# Designing a minibinder for ribosomal protein uL22

Our target is large ribosomal subunit protein uL22 from Thermosynechococcus vestitus.

Target sequence: MVSTSSPTARACAKYVRMSPHKVRRVLDQLRGRTYRDALIMLRFMPYRACEPITKVLRSAAANATHNLGLDPATLVISQAYADQGPCLKRFRPRAQGRAYQIRKPTCHITIAVAPQNTADES

Starting binder: PSEAVYAALDASLEGLSPEEREVFDQAVEEIRENNPEPGRSEAFDIIEDVVAENPEVMGKYSDEQLEDVEDDIYIYYLRQQ

A model of the two together, with the target as the first chain:
């Protein structure tokens, strides 16, 4: 019973009503940080994108705990990325005789966590 | 928030029309009226409602641009606390 790869746990949220560019700006700051540090950063950052990212991060950590028996205190964010989802199209109520189309961007947020001891150990 | 975040806010505020500034002020006032110590999620819910109530001012923005505007409104609120 030998694993040939580092244990990782991941979570994904699909169809998040937020542009991938805004989500990526936050995710870039989180990559490589410990789980605890990332939660602290997300709590104090003044951006709406932090809410769905926090939910996905907590889900990834919960998967690591429940499925792999990993201690959340040892987790590091190994992957954090957003894929572009479909743009939702809606017509806005017209102010004067014309309707116009608006595009609502979506994205799919994926976060993976792994134990710290896979990064370095002496 | 860092001083860099507030500096970026000042640049955004310089570009606002008077009507847009009024929407920012309305949102800040509604946040204060609803909860003396609101959480981030609660404040954004109020901001989204105020933006939706002002389509003649905010309707020119795409949804991606509104994400930036709503973040700026929240930072504007925090700065005044």
């Amino acid at each position: 019973m030998v694993s040939t790869s580092s244990p990782t746990a991941r979570a994904c949220a699909k169809y998040v009503r937020m542009s991938p560019h805004k989500v990526r700006r936050v995710l870039d700051q989180l990559r490589g940080r410990t789980y605890r540090d990332a939660l602290i950063m997300l709590r104090f950052m003044p951006y709406r994108a932090c809410e769905p990212i926090t939910k996905v991060l907590r889900s990834a950590a919960a998967n690591a705990t429940h499925n792999l028996g990993l201690d959340p205190a040892t987790l590091v964010i190994s992957q954090a990325y957003a894929d572009q989802g479909p743009c939702l199209k809606r017509f806005r109520p017209r102010a004067q005789g014309r309707a116009y189309q608006i595009r609502k961007p979506t994205c799919h947020i994926t976060i993976a966590v792994a134990p710290q001891n896979t990064a370095d150990e002496s | 928030p860092s001083e860099a975040v507030y500096a970026a806010l000042d640049a955004s505020l310089e570009g606002l029309s008077p009507e847009e500034r009024e929407v920012f002020d309305q949102a800040v006032e509604e946040i204060r009226e609803n909860n003396p110590e609101p959480g981030r999620s609660e404040a954004f819910d109020i901001i989204e409602d105020v933006v939706a109530e002002n389509p003649e001012v905010m309707g020119k923005y795409s949804d991606e641009q509104l994400e930036d505007v709503e973040d700026d409104i929240y930072i504007y609120y925090l700065r005044q606390q």

Every structure and binding effect we discuss is predicted by computation, and none is measured in a laboratory.

## Around the target's Glu51

We begin with S41G, in the binder's third helix, where Ser41 only grazes the target's Glu51. Predicted affinity is higher than for the starting design, so this variant becomes the current lead. The backbone of Gly41 now hydrogen-bonds to Glu51, perhaps because removing the side chain allows a closer approach.

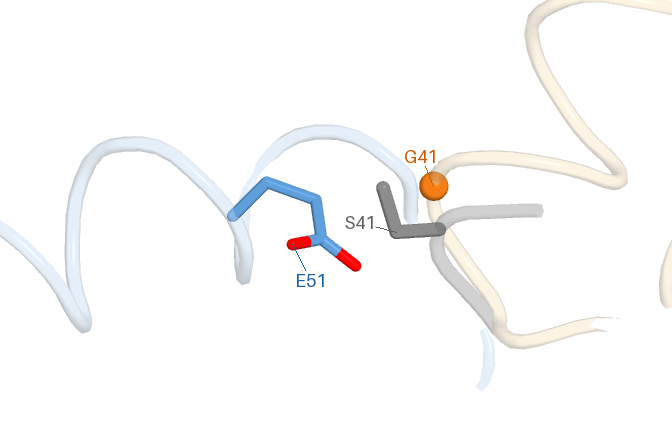
S41G beside the target's Glu51, with the old side chain in gray, the new residue in orange and the target's residues in blue. In every panel, a dashed line is a polar contact in that particular model; a bond that most other predictions lack is treated as absent in the text.

## The target's Ser19, Lys22 and Lys104

Trial 2 combines V5F, R40M and E67Y. The binder's Val5 brushes the target's Pro46 and Tyr47. Arg40 hydrogen-bonds to the target's backbone at Leu42, Arg43 and Met45 and pairs with Glu51, while Glu67 hydrogen-bonds to the target's Ser19. Relative to the current lead, the trio is predicted to strongly disfavor complex formation, and we drop it. No reliable binding arrangement emerges. Lost polar contacts are plausible culprits, but we cannot separate the substitutions.

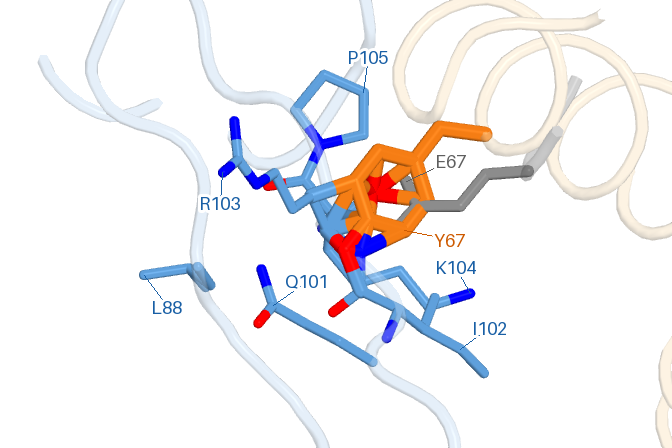
E67Y, with the old binder laid onto the new pose, near target Leu88 and Gln101 through Pro105.

Next comes D63Q, in the fourth helix, where Asp63 forms a salt bridge with the target's Lys104. It has essentially no effect on modelled binding, so the current lead stays. Gln63 rests against the target's Lys104 and Pro105, and binder Glu56 pairs with target Arg94. The original bridge may be dispensable, or these gains may offset its loss.

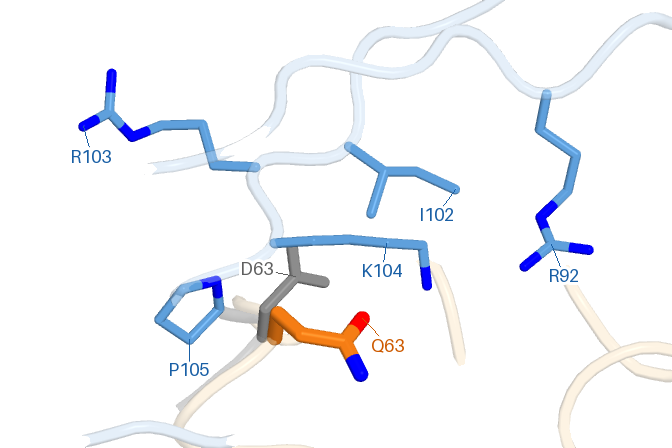
D63Q with the target's Arg103, Lys104 and Pro105.

Trial 4 is E67N alone. Glu67 lies against the target's Met18, Ser19 and Lys22, hydrogen-bonding to both the backbone and side chain of Ser19. Predicted affinity is far lower, and we set the variant aside. The binder cannot be placed with confidence. Asparagine is shorter and neutral, so it probably cannot reproduce those bonds.

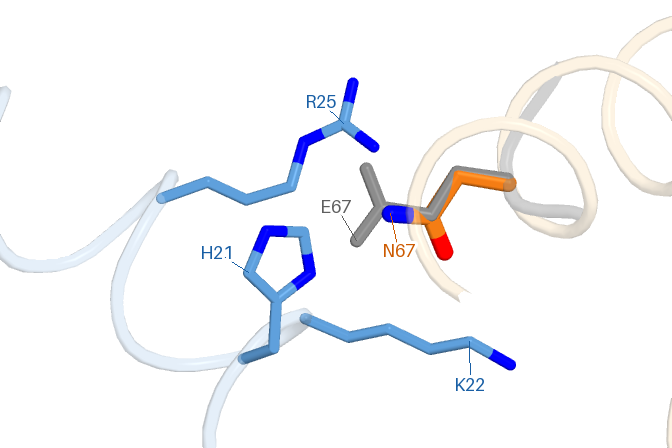
E67N, with the old binder overlaid on the new pose, near target His21, Lys22 and Arg25.

Now consider D71E. The binder's Asp71 pairs with the target's Lys22, touches Tyr47 and hydrogen-bonds to the backbone of Arg48. In the prediction, this substitution seems to heavily disfavor the complex, so we keep aspartate. We get no dependable structure. Since the charge is unchanged, the extra methylene presumably puts the carboxylate out of position.

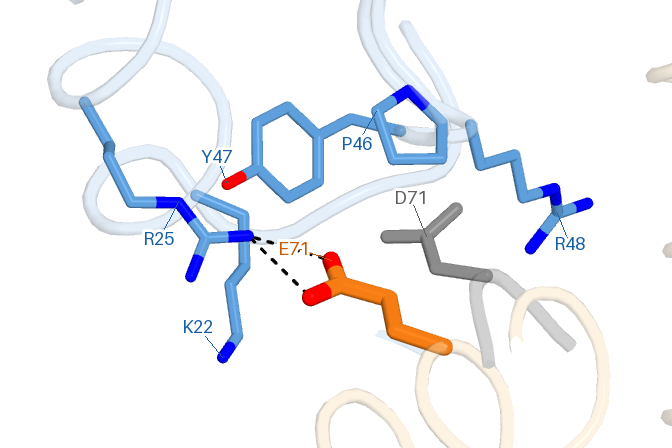
D71E among the target's Lys22, Tyr47 and Arg48.

Trial 6 joins V50I with D63E. Val50 has no lasting contact with the target, and Asp63 has its bridge to target Lys104. Together they leave predicted binding about the same, and neither is kept. Ile50 stays out of contact, while Glu63 preserves the bridge and reaches target Ile102. Apparently position 63 tolerates the lengthening that position 71 does not.

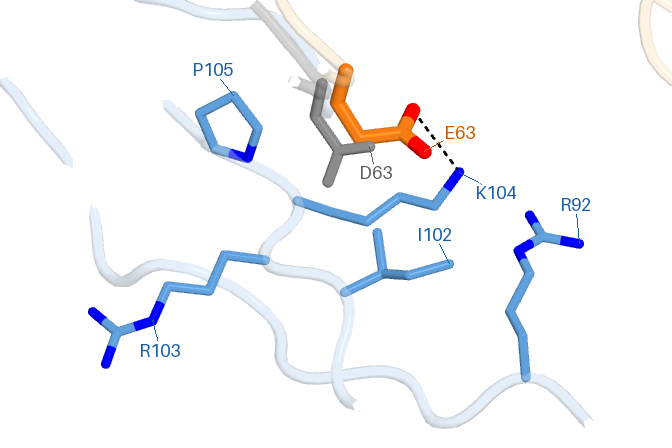
D63E beside the target's Ile102 and Lys104.

## The target's Leu42 to Met45 backbone

Trial 7 brings V5E and R40Q. Val5 skims the target's Pro46 and Tyr47, while Arg40 ties this stretch of target backbone to Glu51. Computed affinity is far lower than for the current lead, which stays. No convincing complex forms. Glutamine lacks arginine's reach and charge, a likely explanation, though the new acid at position 5 may contribute.

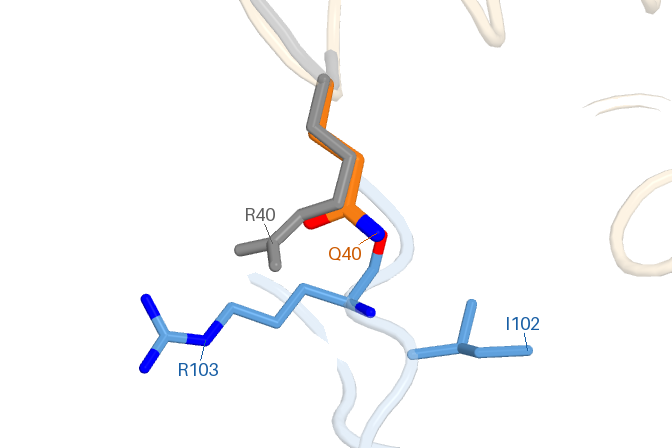
R40Q, with the old binder superimposed on the new pose, near target Ile102 and Arg103.

## The target's strands, from Arg92 to Lys104

In trial 8 we have A52D and M58L, at third-helix positions that make no consistent contact with the target. The pair is predicted to favor complex formation, and both enter the current lead. Asp52 forms salt bridges with the target's Arg92 and Lys104, and the binder's Asp45 and Glu70 pick up target Arg48. An acid suits this basic patch and offers the likelier explanation, since Leu58 stays out of contact, but neither substitution is tested alone.

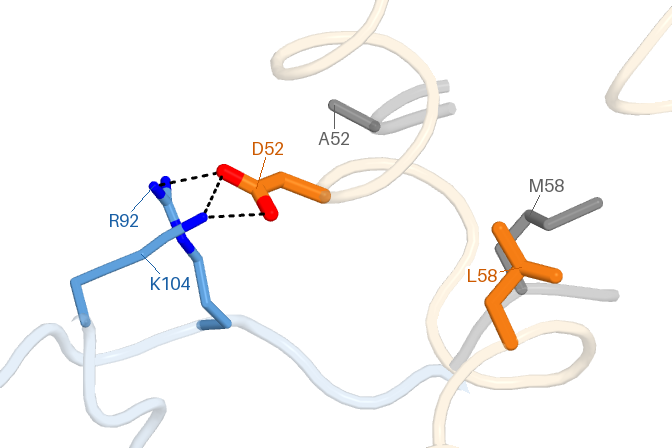
A52D and M58L, shown with the target's Arg92 and Lys104.

About a turn along the helix is P55L, where the proline has no regular partner on the target. This slightly improves modelled binding, and we carry it forward. Leu55 settles against the target's Tyr100 and Ile102, although binder Asp45 loses its bridge to Arg48. Covering those hydrophobic side chains probably supplies the small gain.

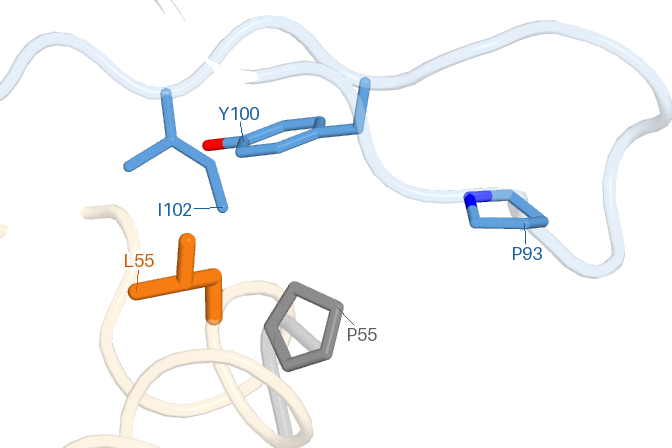
P55L with the target's Pro93, Tyr100 and Ile102.

Trial 10 combines R40Y, D52Q and L55Y. On the target, Arg40 holds the backbone and Glu51, Asp52 pairs with Arg92 and Lys104, and Leu55 covers Tyr100 and Ile102. Predicted affinity is much lower, so none is retained. The binder's placement becomes uncertain. Removing charged partners at separate sites could explain that, without telling us which matters more.

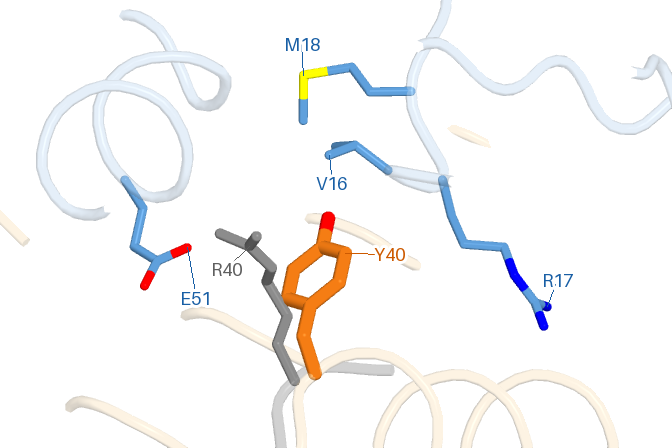
R40Y, with the old binder laid onto the new pose, near target Val16, Arg17, Met18 and Glu51.

## The target's His21 and the region around Arg48

Trial 11 is E14A with E64D. Glu14, in the first helix, makes no stable target contact, and Glu64 leans on the target's His21. Relative to the current lead, the pair seems to disfavor the modelled complex, and we leave it behind. Asp64 keeps His21 and adds a hydrogen bond to target Ser19, but the binder's Asp49 and Asp52 lose their bridges to target Arg92. A local gain may be outweighed by losses elsewhere.

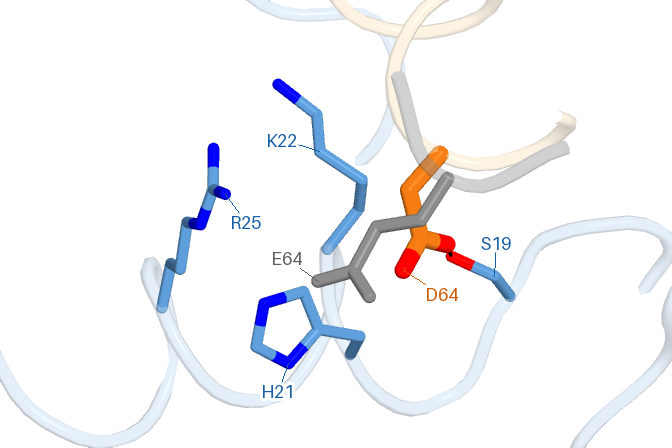
E64D beside the target's Ser19 and His21.

Then we try R40I with E48W. Arg40 has its backbone hydrogen bonds and its bridge to target Glu51, and the binder's Glu48 pairs with the target's Arg17, Arg48 and Lys104. The combination severely impairs predicted binding and is discarded. There is no trustworthy complex to inspect, but neither hydrophobic replacement can supply those salt bridges.

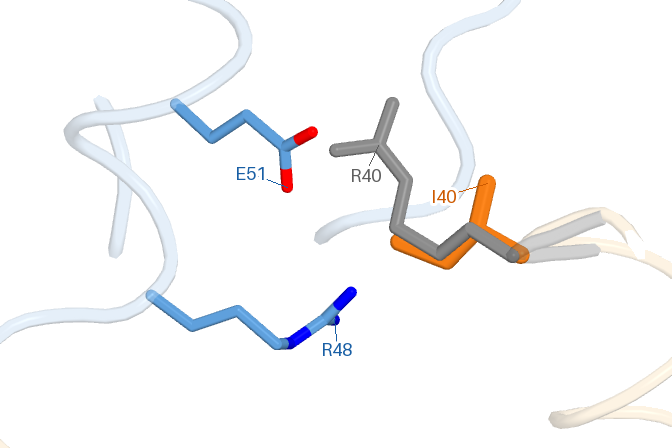
R40I, with the old binder overlaid on the new pose, near target Arg48 and Glu51.

Trial 13 takes E48W by itself, replacing the glutamate in that same basic cluster. Expected affinity is far lower, so Glu48 stays. Again the binder finds no clear placement. This substitution is therefore damaging even with Arg40 intact, probably because it puts a bulky neutral ring where positive charges converge.

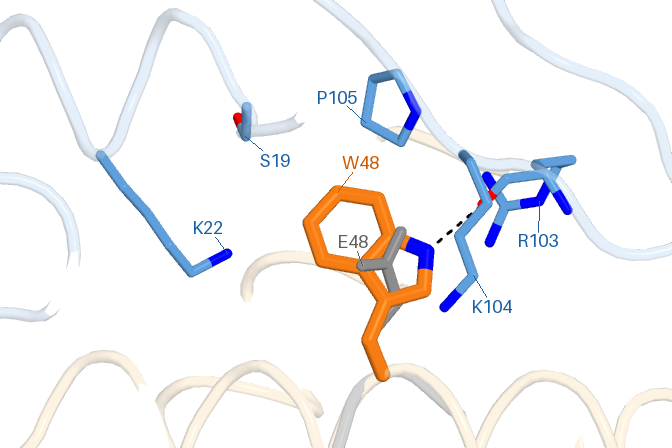
E48W, with the old binder superimposed on the new pose, near target Ser19, Lys22 and Arg103 through Pro105.

With D71L we return to the aspartate that links the target's Lys22, Tyr47 and Arg48. Leucine is predicted to strongly disfavor complex formation, and we reject it. No binding mode is well supported. As glutamate also fares badly here, we can infer that the site needs both a carboxylate and a short side chain.

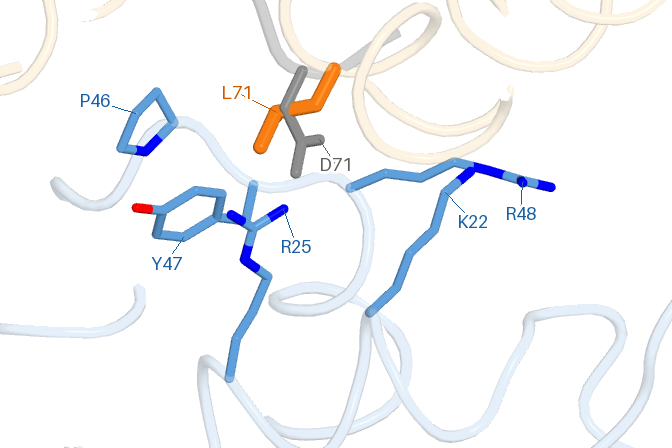
D71L among the target's Lys22, Tyr47 and Arg48.

Trial 15, E67D, shortens the glutamate that hydrogen-bonds to the target's Ser19. It greatly impairs computed binding, so the current lead stands. Asp67 engages the target's Lys22 and Arg48 instead of Ser19, and the binder's Gly41 and Glu48 lose their links to target Glu51 and Arg17, respectively. Taken with E67N, this suggests that glutamate's reach matters and charge alone is insufficient.

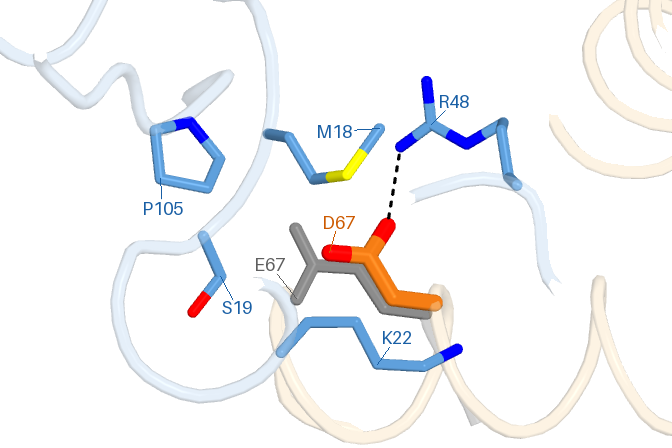
E67D with the target's Met18, Ser19, Lys22 and Arg48.

F44Y adds a hydroxyl to the binder's Phe44, whose ring lies against the target's Tyr47 and Arg48. Predicted affinity is far lower, and we keep phenylalanine. Tyr44 actually gains hydrogen bonds to the target's backbone at Pro46 and Arg48. However, binder Arg40 loses its bond to target Arg43, and Gly41 its bond to Glu51. Accommodating the hydroxyl may displace these neighbors.

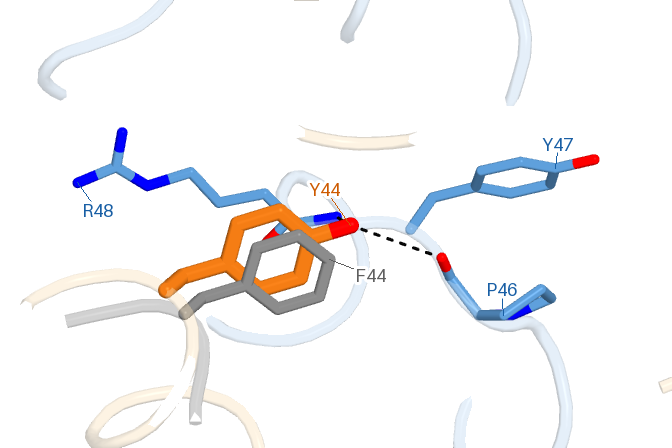
F44Y against the target's Pro46, Tyr47 and Arg48.

## The target's Tyr100 to Pro105

Trial 17 combines E22A, N34A and D63P. Glu22 and Asn34, in the second helix, have no persistent target contacts, and in the current lead Asp63 merely brushes target Arg103. The set is predicted to favor complex formation, and all three are adopted. Pro63 sits against the target's Pro105, while the alanines remain out of contact. Proline may add nonpolar contact or stiffen the start of its helix, and alanine generally suits helices, but we cannot assign the credit.

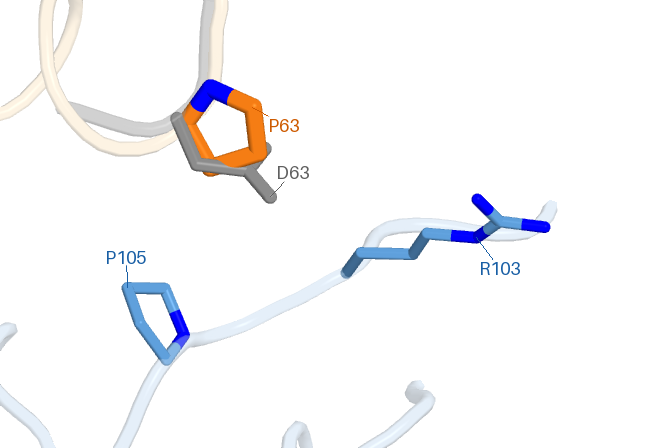
D63P beside the target's Arg103 and Pro105.

Trial 18 introduces L55W, E56F and E70W. Leu55 covers the target's Tyr100 and Ile102, Glu56 grazes Tyr100, and Glu70 pairs with target Arg48. These substitutions sharply impair modelled binding and are not kept. Each ring finds a surface on the target: Trp55 meets Arg92, Arg94, Ala95 and Tyr100, Phe56 meets Gln96, and Trp70 meets Arg48. But the bridge from position 70 disappears, as do those from binder Glu48 to target Arg17 and binder Asp68 to target Arg25. The added packing apparently cannot compensate.

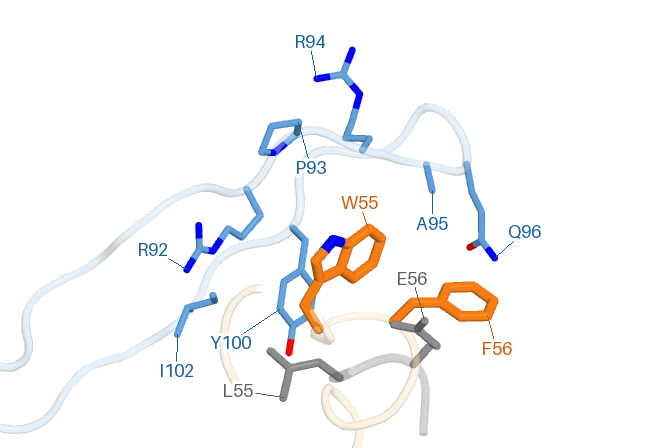
L55W and E56F with the target's Arg92 through Gln96, Tyr100 and Ile102.

## The whole interface

The best design overall comes from trial 17 and carries E22A, N34A, S41G, A52D, P55L, M58L and D63P. It is predicted to bind far better than the start, and its interface is modelled with confidence.

Final binder: PSEAVYAALDASLEGLSPEERAVFDQAVEEIREANPEPGRGEAFDIIEDVVDENLEVLGKYSPEQLEDVEDDIYIYYLRQQ

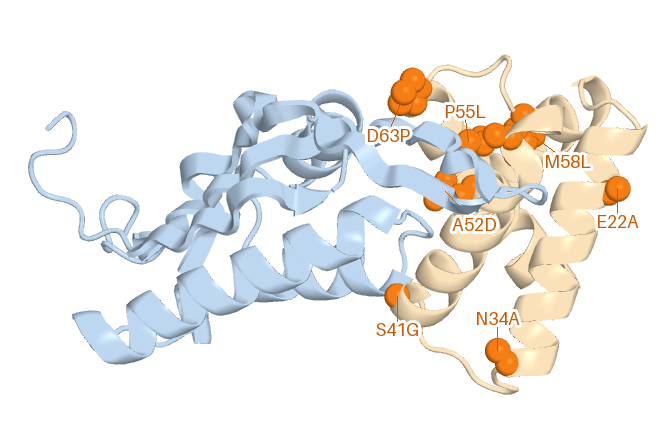
The whole final complex, with the target pale blue, the binder pale orange and side chains that differ from the start as orange spheres.

So what does this target want? The predictions favor acids of particular lengths facing its basic surface: the binder's Glu67 reaching target Ser19, Asp71 fitting between target Lys22 and the Arg48 backbone, and Glu48 amid target Arg17, Arg48 and Lys104. The binder's Asp52, Asp68 and Glu70 add further salt bridges. Its Arg40 also looks worth keeping, although it is only ever replaced alongside other substitutions.

Among these charges, the predictions favor a tiny glycine at binder position 41, phenylalanine at 44 and, slightly, leucine at 55. The binder's Pro1, Tyr74 and Ile75 cover target Pro46 but go untested, while position 63 accepts several side chains.

The predictions argue against resizing the acids at 67 and 71, adding a hydroxyl at 44, or trading the central salt bridges for hydrophobic bulk. They favor new contacts that leave that polar network in place.